Client: The target is a thioredoxin family protein from Pseudomonas: MPIRDVSEAEFNRAMHLLGMPALLYVWAPWCAPCRLFSPIYQQTVTPFPGVAAFRINAASAPQIQTALNLATVPAVLAFNRDGKETGRFIGLKNGQQLHEWVLAHLTTPAPPSPR

The starting antibody Fv is: VH: QVQLQQSGPGLVKPSGTLSLTCAVSGASGARFFEWSWVRQSPGRGLEWIGGIDGFGITTYSPSLKSRVTMSVDQPKNQFSLHLTSVTAADTAVYYCARSVHRKDYWGQGTLVTVSS VL: DIQLTQSPSSLSVSVGDRVTITCRASQATESMLAWYQQKPGKAPKLLLYAASQLLSGVPSRFSGSGSGTDFTLTISSLQPEDFATYYCQHYSDDIFFGGGTKVEIK

This is the structural model for those sequences.
Amino acid sequence: MPIRDVSEAEFNRAMHLLGMPALLYVWAPWCAPCRLFSPIYQQTVTPFPGVAAFRINAASAPQIQTALNLATVPAVLAFNRDGKETGRFIGLKNGQQLHEWVLAHLTTPAPPSPR
Amino acid sequence: QVQLQQSGPGLVKPSGTLSLTCAVSGASGARFFEWSWVRQSPGRGLEWIGGIDGFGITTYSPSLKSRVTMSVDQPKNQFSLHLTSVTAADTAVYYCARSVHRKDYWGQGTLVTVSS
Amino acid sequence: DIQLTQSPSSLSVSVGDRVTITCRASQATESMLAWYQQKPGKAPKLLLYAASQLLSGVPSRFSGSGSGTDFTLTISSLQPEDFATYYCQHYSDDIFFGGGTKVEIK
């Protein structure tokens, strides 16, 4: 699946009408570890079928870290098909670590939607 | 269940300000959602006016951006629209809406007529 | 800005007919396209999102297809409750509606 660059508003719109698991990678230009991780995310996540893959530049999305309660970047968050967060990590993973992490978090069943 | 109730005057004078409020009841604590205003006139169909999302980001239709403001009063669970400098072209049925978890909730609609 | 052109603007059809409505975007939309149904005096009702995904509770006779710039809503066998106006909507960046297609009794 191609990875989509999104603004805060675009990510919100995609997520409230989401019908599949999703990943969000949060990065910033001032983040030196992000330079190493961005190609890992791209290469590792693109082959996964049935996942909506996003990335967001915190420099152009100033509220994203506060809204997601993220102290630092790089960060990856996983969401089920109902838009509920199933996991996150902050910092680096290599390709194998990221692959295993994504598998573990894309198969979690969605809880019933609240009414 | 989520219900949206609209209020505001149905008649506005030209060059005045259109002001509408949408009260929400039964809303759950969803992370990803959007409050929006949409209007509908016989000549132009449905037109999105703007919205405020769960991150607090406000977006406005490019054609209305200079005349529109929106706000949320979180303690009252109310979502408001203000459109300034109205003309007859702003005569329409106005709807508030809340989109969340692949569900769409709409207010009852308010016909606003701009007439002297 | 993405412009959405719906065709046809109206249809006269009978119960049981297959109905096809098209929506063309002025540029590619990444399949961030929804379909709404609206009956007179009522607010619009979301039927489909992401071009082809039916909301829970929407009858299976409704289907959506398409990608890029060309999208289609199909009703496989029209029922009496399906006489309405149908709108497509793009929702990725800015939000735009198509002009609508009125489906009315022949």

Consultant: Every structure and outcome here is predicted, with no input from binding measurements.

Client: Numbering each chain sequentially, what happens with threonine in place of HC Ser99 and phenylalanine in place of LC Tyr91?

Consultant: The design is predicted to bind better and becomes the current lead. The serine only grazes target His16, whereas threonine's extra methyl may explain its packing against His16 and Leu17. The LC ring shifts from target Leu17 to Ala9, Glu10 and Arg13. Either mutation could be responsible.

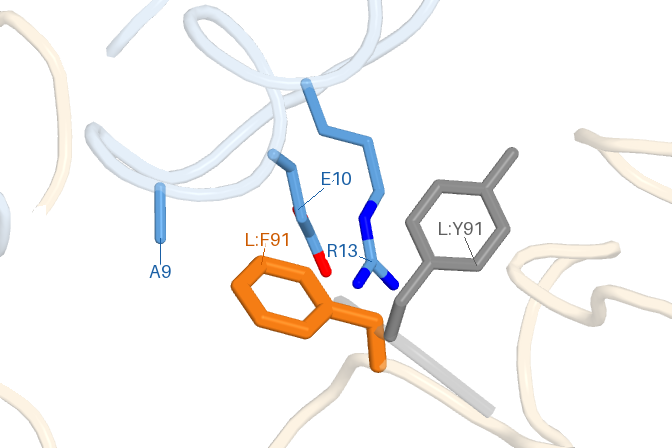
Phenylalanine (new, orange) in place of LC Tyr91 (old, gray), beside target Ala9, Glu10 and Arg13 (blue). Here and below, any dashes link polar atoms that lie close in one sampled model; the text counts only contacts that most of the models share.

Client: And serine in place of HC Gly54, with tyrosine in place of LC Phe91?

Consultant: This is predicted to stabilize the complex, so both carry forward. Glycine hydrogen-bonds to target Asn12 through its backbone, while serine offers a hydroxyl. The restored tyrosine returns to target Leu17, suggesting the earlier gain does not require phenylalanine.

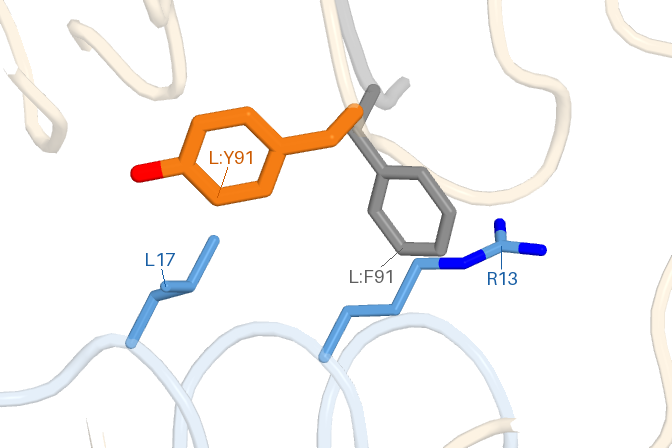
Tyrosine in place of LC Phe91, near target Arg13 and Leu17.

Client: What about aspartate in place of HC Glu34 and glycine in place of HC Asp53?

Consultant: Predicted binding is worse than the current lead's. The shorter acid touches target His16 but loses the salt bridge to Arg13, probably for lack of reach. Glycine gives up most of the packing against target Asn12.

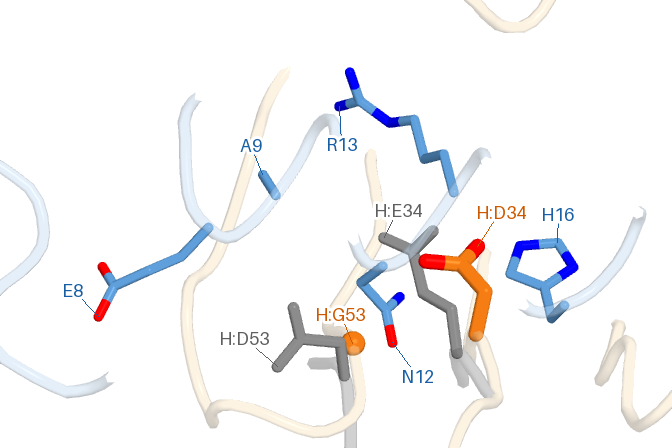
Aspartate and glycine in place of HC Glu34 and Asp53, near target Asn12, Arg13 and His16.

Client: Phenylalanine in place of LC Tyr91, with tyrosine in place of LC Ser92?

Consultant: The pair is predicted to be tolerated, with no real gain, so the current lead stays. Phenylalanine still covers target Leu17. The new tyrosine keeps serine's backbone bond to target Arg13 and adds contacts with Arg4, Val6 and Glu10, perhaps offset by LC Asp93 losing its own backbone bond.

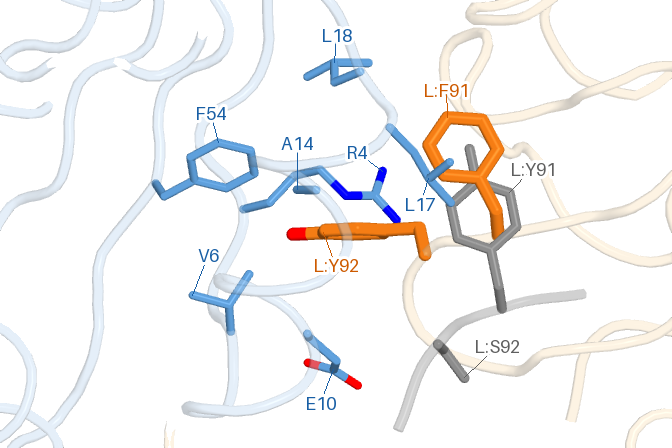
Phenylalanine and tyrosine in place of LC Tyr91 and Ser92, near target Arg4, Val6, Glu10 and Leu17.

Client: How about glutamate in place of both HC His101 and LC Asp93?

Consultant: That is predicted to be advantageous, and both are kept. HC Glu101 retains the backbone bond to target His16 but drops histidine's contacts with Asp82. LC Glu93, one carbon longer, gains a hydrogen bond to target Ser7, which may outweigh sitting near the like-charged Glu10.

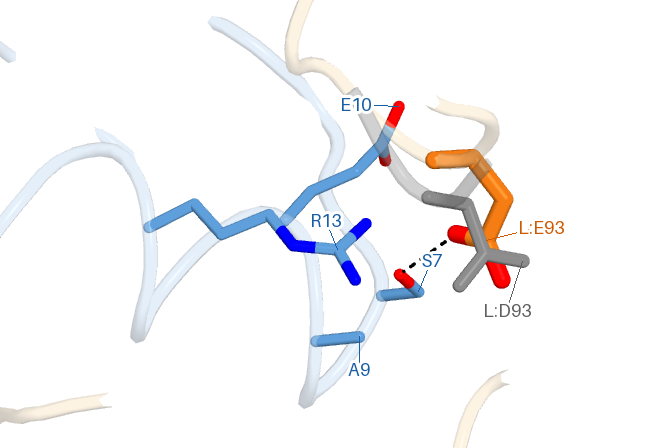
Glutamate in place of LC Asp93, near target Ser7, Glu10 and Arg13.

Client: Arginine in place of LC Met32 and valine in place of LC Ile95?

Consultant: By the model, this design is less likely to bind. Arginine forms a salt bridge with target Glu10, but sacrifices methionine's packing on Arg4, Arg13 and Ala14 and puts positive charge beside Arg4. The smaller valine scarcely reaches target Arg13.

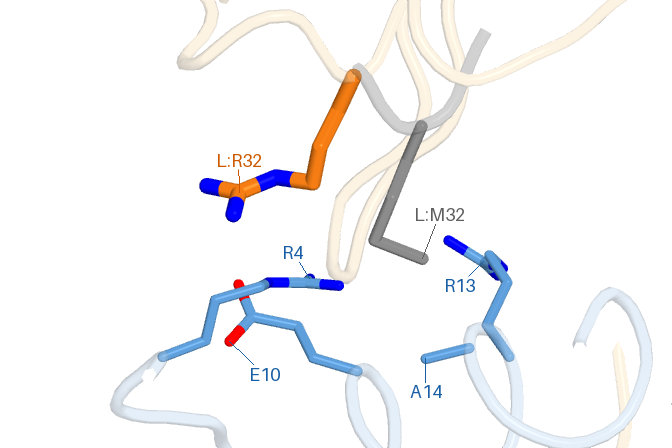
Arginine in place of LC Met32, near target Arg4, Glu10, Arg13 and Ala14.

Client: What of aspartate in place of LC Glu30 and glycine in place of LC Ser92?

Consultant: Predicted binding improves, making this the current lead. The contacts don't explain why. Aspartate loses the salt bridge to target Arg4 and approaches the acidic Glu10, while glycine keeps the backbone bond to target Arg13 but loses serine's bond to Glu10.

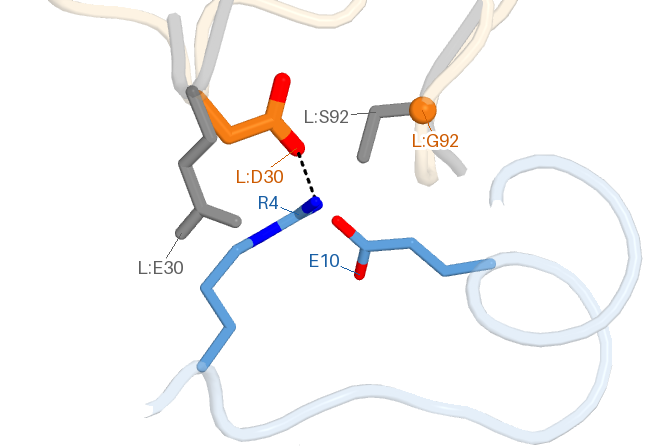
Aspartate and glycine in place of LC Glu30 and Ser92, near target Arg4 and Glu10.

Client: Tyrosine in place of HC Phe32, with arginine in place of LC Tyr91?

Consultant: Together they are predicted to destabilize the complex. The HC ring loses target Phe79, possibly because a hydroxyl suits that hydrophobic patch poorly. Arginine still touches target Leu17 but brings like charge near Arg13.

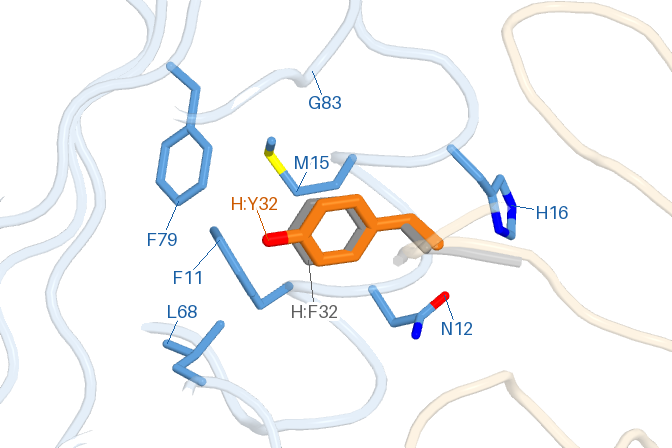
Tyrosine in place of HC Phe32, near target Phe11, Met15, His16 and Phe79.

Client: And glutamate in place of HC Trp35, with lysine in place of HC Arg102?

Consultant: This design is more likely to bind, by the model, and becomes the current lead. Neither residue at HC position 35 makes lasting contact with the target. Lysine keeps the salt bridge to target Asp82 and the bonds to the His16, Leu18 and Arg81 backbones, but sheds arginine's packing. The contacts leave this gain unexplained.

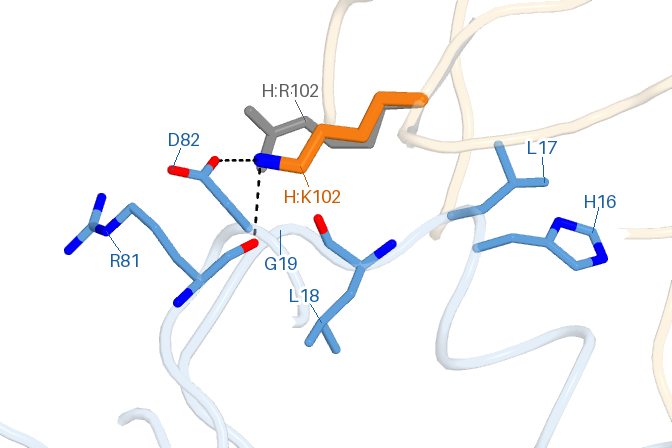
Lysine in place of HC Arg102, near target Leu18, Arg81 and Asp82.

Client: Asparagine in place of HC Thr99 and leucine in place of LC Tyr49?

Consultant: These mutations are predicted to be damaging. The more polar asparagine largely loses threonine's hold on target His16 and Leu17. At the framework position, tyrosine spans target Leu17, Leu18 and Gly19, whereas leucine reaches only Leu17. Thinner coverage of this loop is a plausible cause.

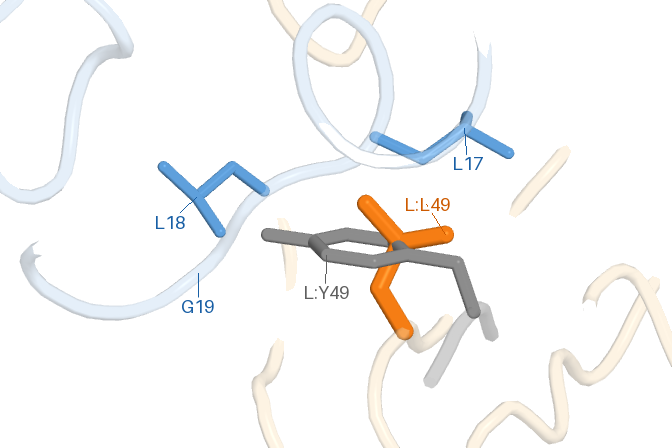
Leucine in place of LC Tyr49, near target Leu17, Leu18 and Gly19.

Client: What about lysine in place of HC Arg31 and aspartate in place of LC Gly92?

Consultant: The design is predicted to bind worse. Lysine loses the salt bridge to target Glu85 while staying near the positive Arg88. Aspartate preserves glycine's backbone bond but adds negative charge beside target Glu10, so both may worsen the electrostatics.

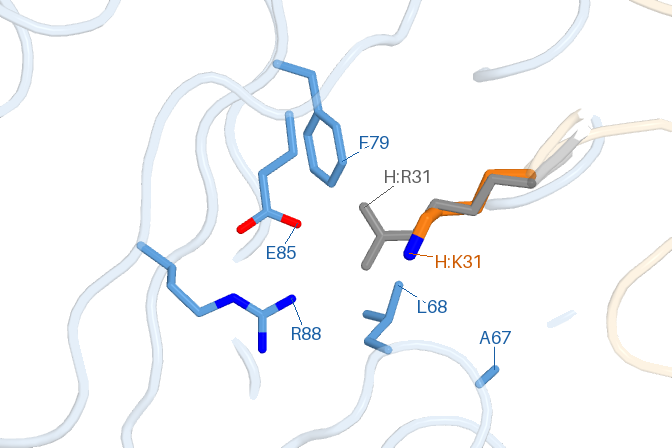
Lysine in place of HC Arg31, near target Glu85 and Arg88.

Client: Methionine in place of HC Phe32, with leucine in place of LC Met32?

Consultant: Strong destabilization is predicted. Without its ring, the HC residue loses target His16. The branched leucine keeps only target Arg4, leaving Glu10, Arg13 and Ala14. Both probably loosen the grip on this helix.

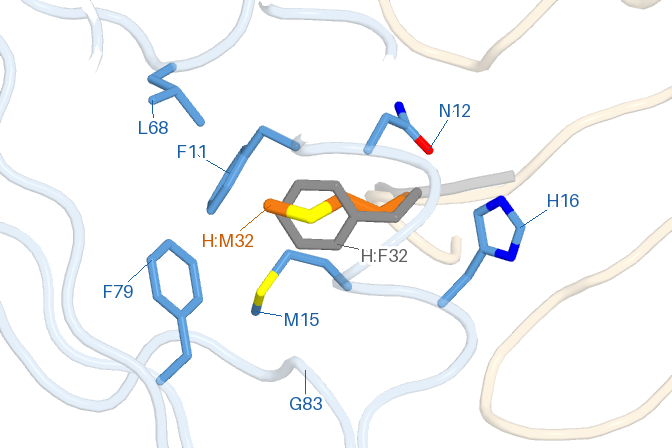
Methionine in place of HC Phe32, near target Phe11, Met15, His16 and Phe79.

Client: Asparagine in place of HC Asp53 and threonine in place of HC Ser54?

Consultant: Predicted binding is far worse. Both positions keep their contacts with target Asn12, so the interface offers no clear reason. The lost charge or added branching might disturb CDR-H2.

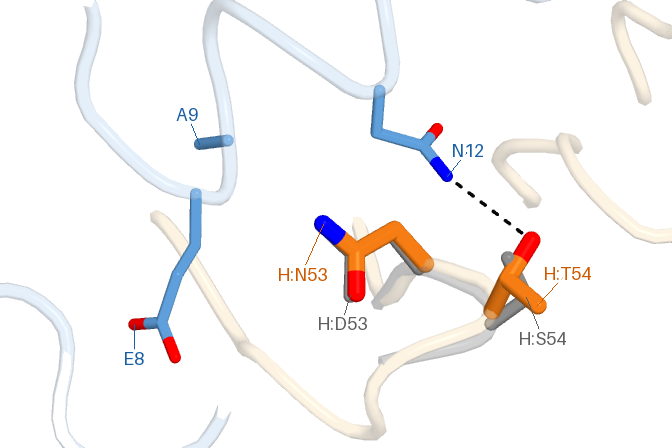
Asparagine and threonine in place of HC Asp53 and Ser54, near target Glu8, Ala9 and Asn12.

Client: How about tyrosine in place of HC Phe55 and aspartate in place of LC Tyr91?

Consultant: The model makes this design much less likely to bind. Phenylalanine nestles among target Glu8, Phe11, Asn12, Ile64 and Ala67; tyrosine retains only Ala67, perhaps because its hydroxyl cannot be accommodated. Aspartate gains a salt bridge to target Arg13 but leaves Leu17.

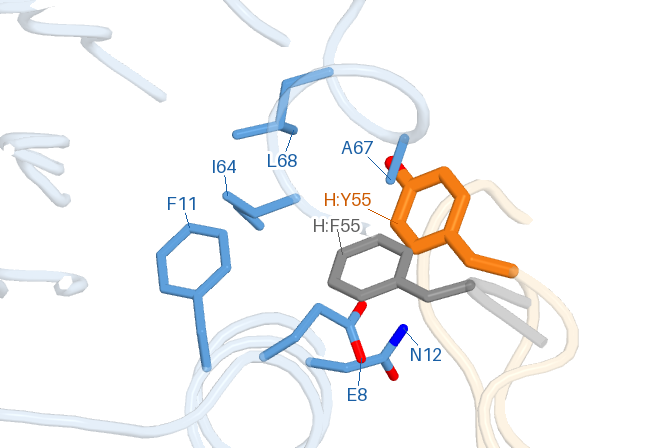
Tyrosine in place of HC Phe55, near target Phe11, Ile64 and Ala67.

Client: Leucine in place of HC Phe32, with histidine in place of HC Lys102?

Consultant: That is predicted to be severely damaging. Leucine holds target Met15 and Phe79 but loses Phe11, Asn12 and His16. Histidine adds packing but, probably being uncharged, forms no salt bridge with target Asp82. Neighbouring HC Glu101 also loses its bonds to target His16 and Lys84.

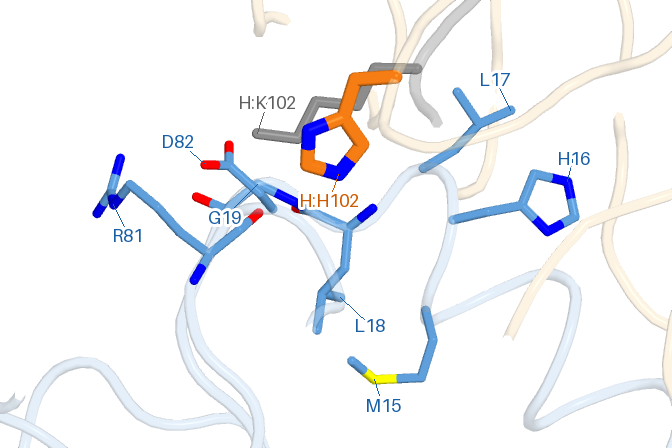
Histidine in place of HC Lys102, near target His16, Leu17, Arg81 and Asp82.

Client: And glutamine in place of both HC Ser54 and LC Glu93?

Consultant: The pair is predicted to destabilize the complex greatly. HC Gln54 still bonds to target Asn12, but its bulk may displace HC Phe55, which loses target Glu8, Phe11 and Asn12. LC Gln93 rests against target Glu10, without glutamate's bonds to Ser7 and Arg13.

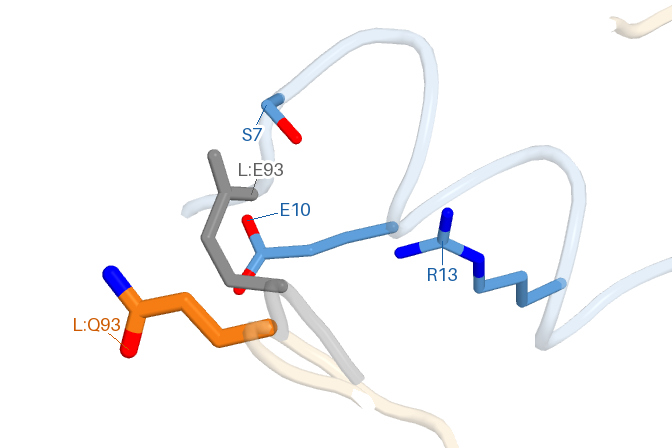
Glutamine in place of LC Glu93, near target Ser7, Glu10 and Arg13.

Client: Which design is best overall?

Consultant: The current lead, predicted to bind far better than the start, with a confidently modelled interface. It carries HC Glu35, Ser54, Thr99, Glu101 and Lys102, plus LC Asp30, Gly92 and Glu93: VH: QVQLQQSGPGLVKPSGTLSLTCAVSGASGARFFEESWVRQSPGRGLEWIGGIDSFGITTYSPSLKSRVTMSVDQPKNQFSLHLTSVTAADTAVYYCARTVEKKDYWGQGTLVTVSS VL: DIQLTQSPSSLSVSVGDRVTITCRASQATDSMLAWYQQKPGKAPKLLLYAASQLLSGVPSRFSGSGSGTDFTLTISSLQPEDFATYYCQHYGEDIFFGGGTKVEIK

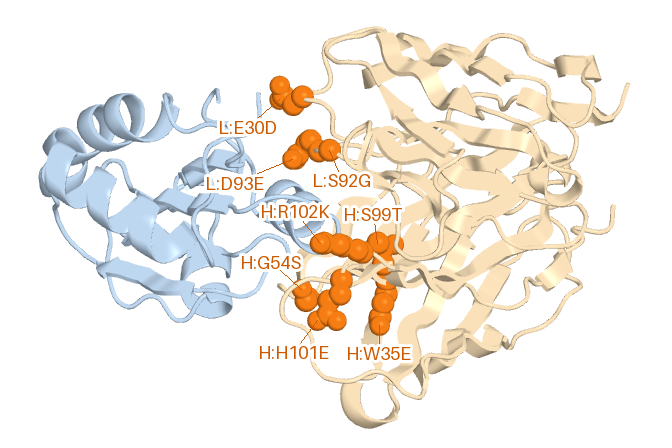
The final complex, with the target pale blue, the binder pale orange and the mutated side chains as orange spheres.

Client: What does this target want from a binder?

Consultant: The mutations come in pairs, so individual preferences are inferences. The predictions favor phenylalanine at HC positions 32 and 55, against the hydrophobic surface around target Phe11. They also favor HC Asp53 and a small, unbranched HC Ser54 beside target Asn12, with HC Thr99, LC Tyr49 and an aromatic at LC position 91 covering target Leu17. Flexible LC Met32 and bulky LC Ile95 supply packing against target Arg13.

Around this core, they favor matched charges with enough reach: HC Arg31, Glu34, Glu101 and Lys102 pair with target Glu85, Arg13, Lys84 and Asp82, respectively. LC Glu93 reaches target Ser7, and in the final model LC Asp30 does bridge to target Arg4.

They argue against adding hydroxyls to the two phenylalanines, removing the ring of HC Phe32, enlarging HC Ser54, or trading packing for charge at LC positions 32 and 91, even when a new salt bridge forms.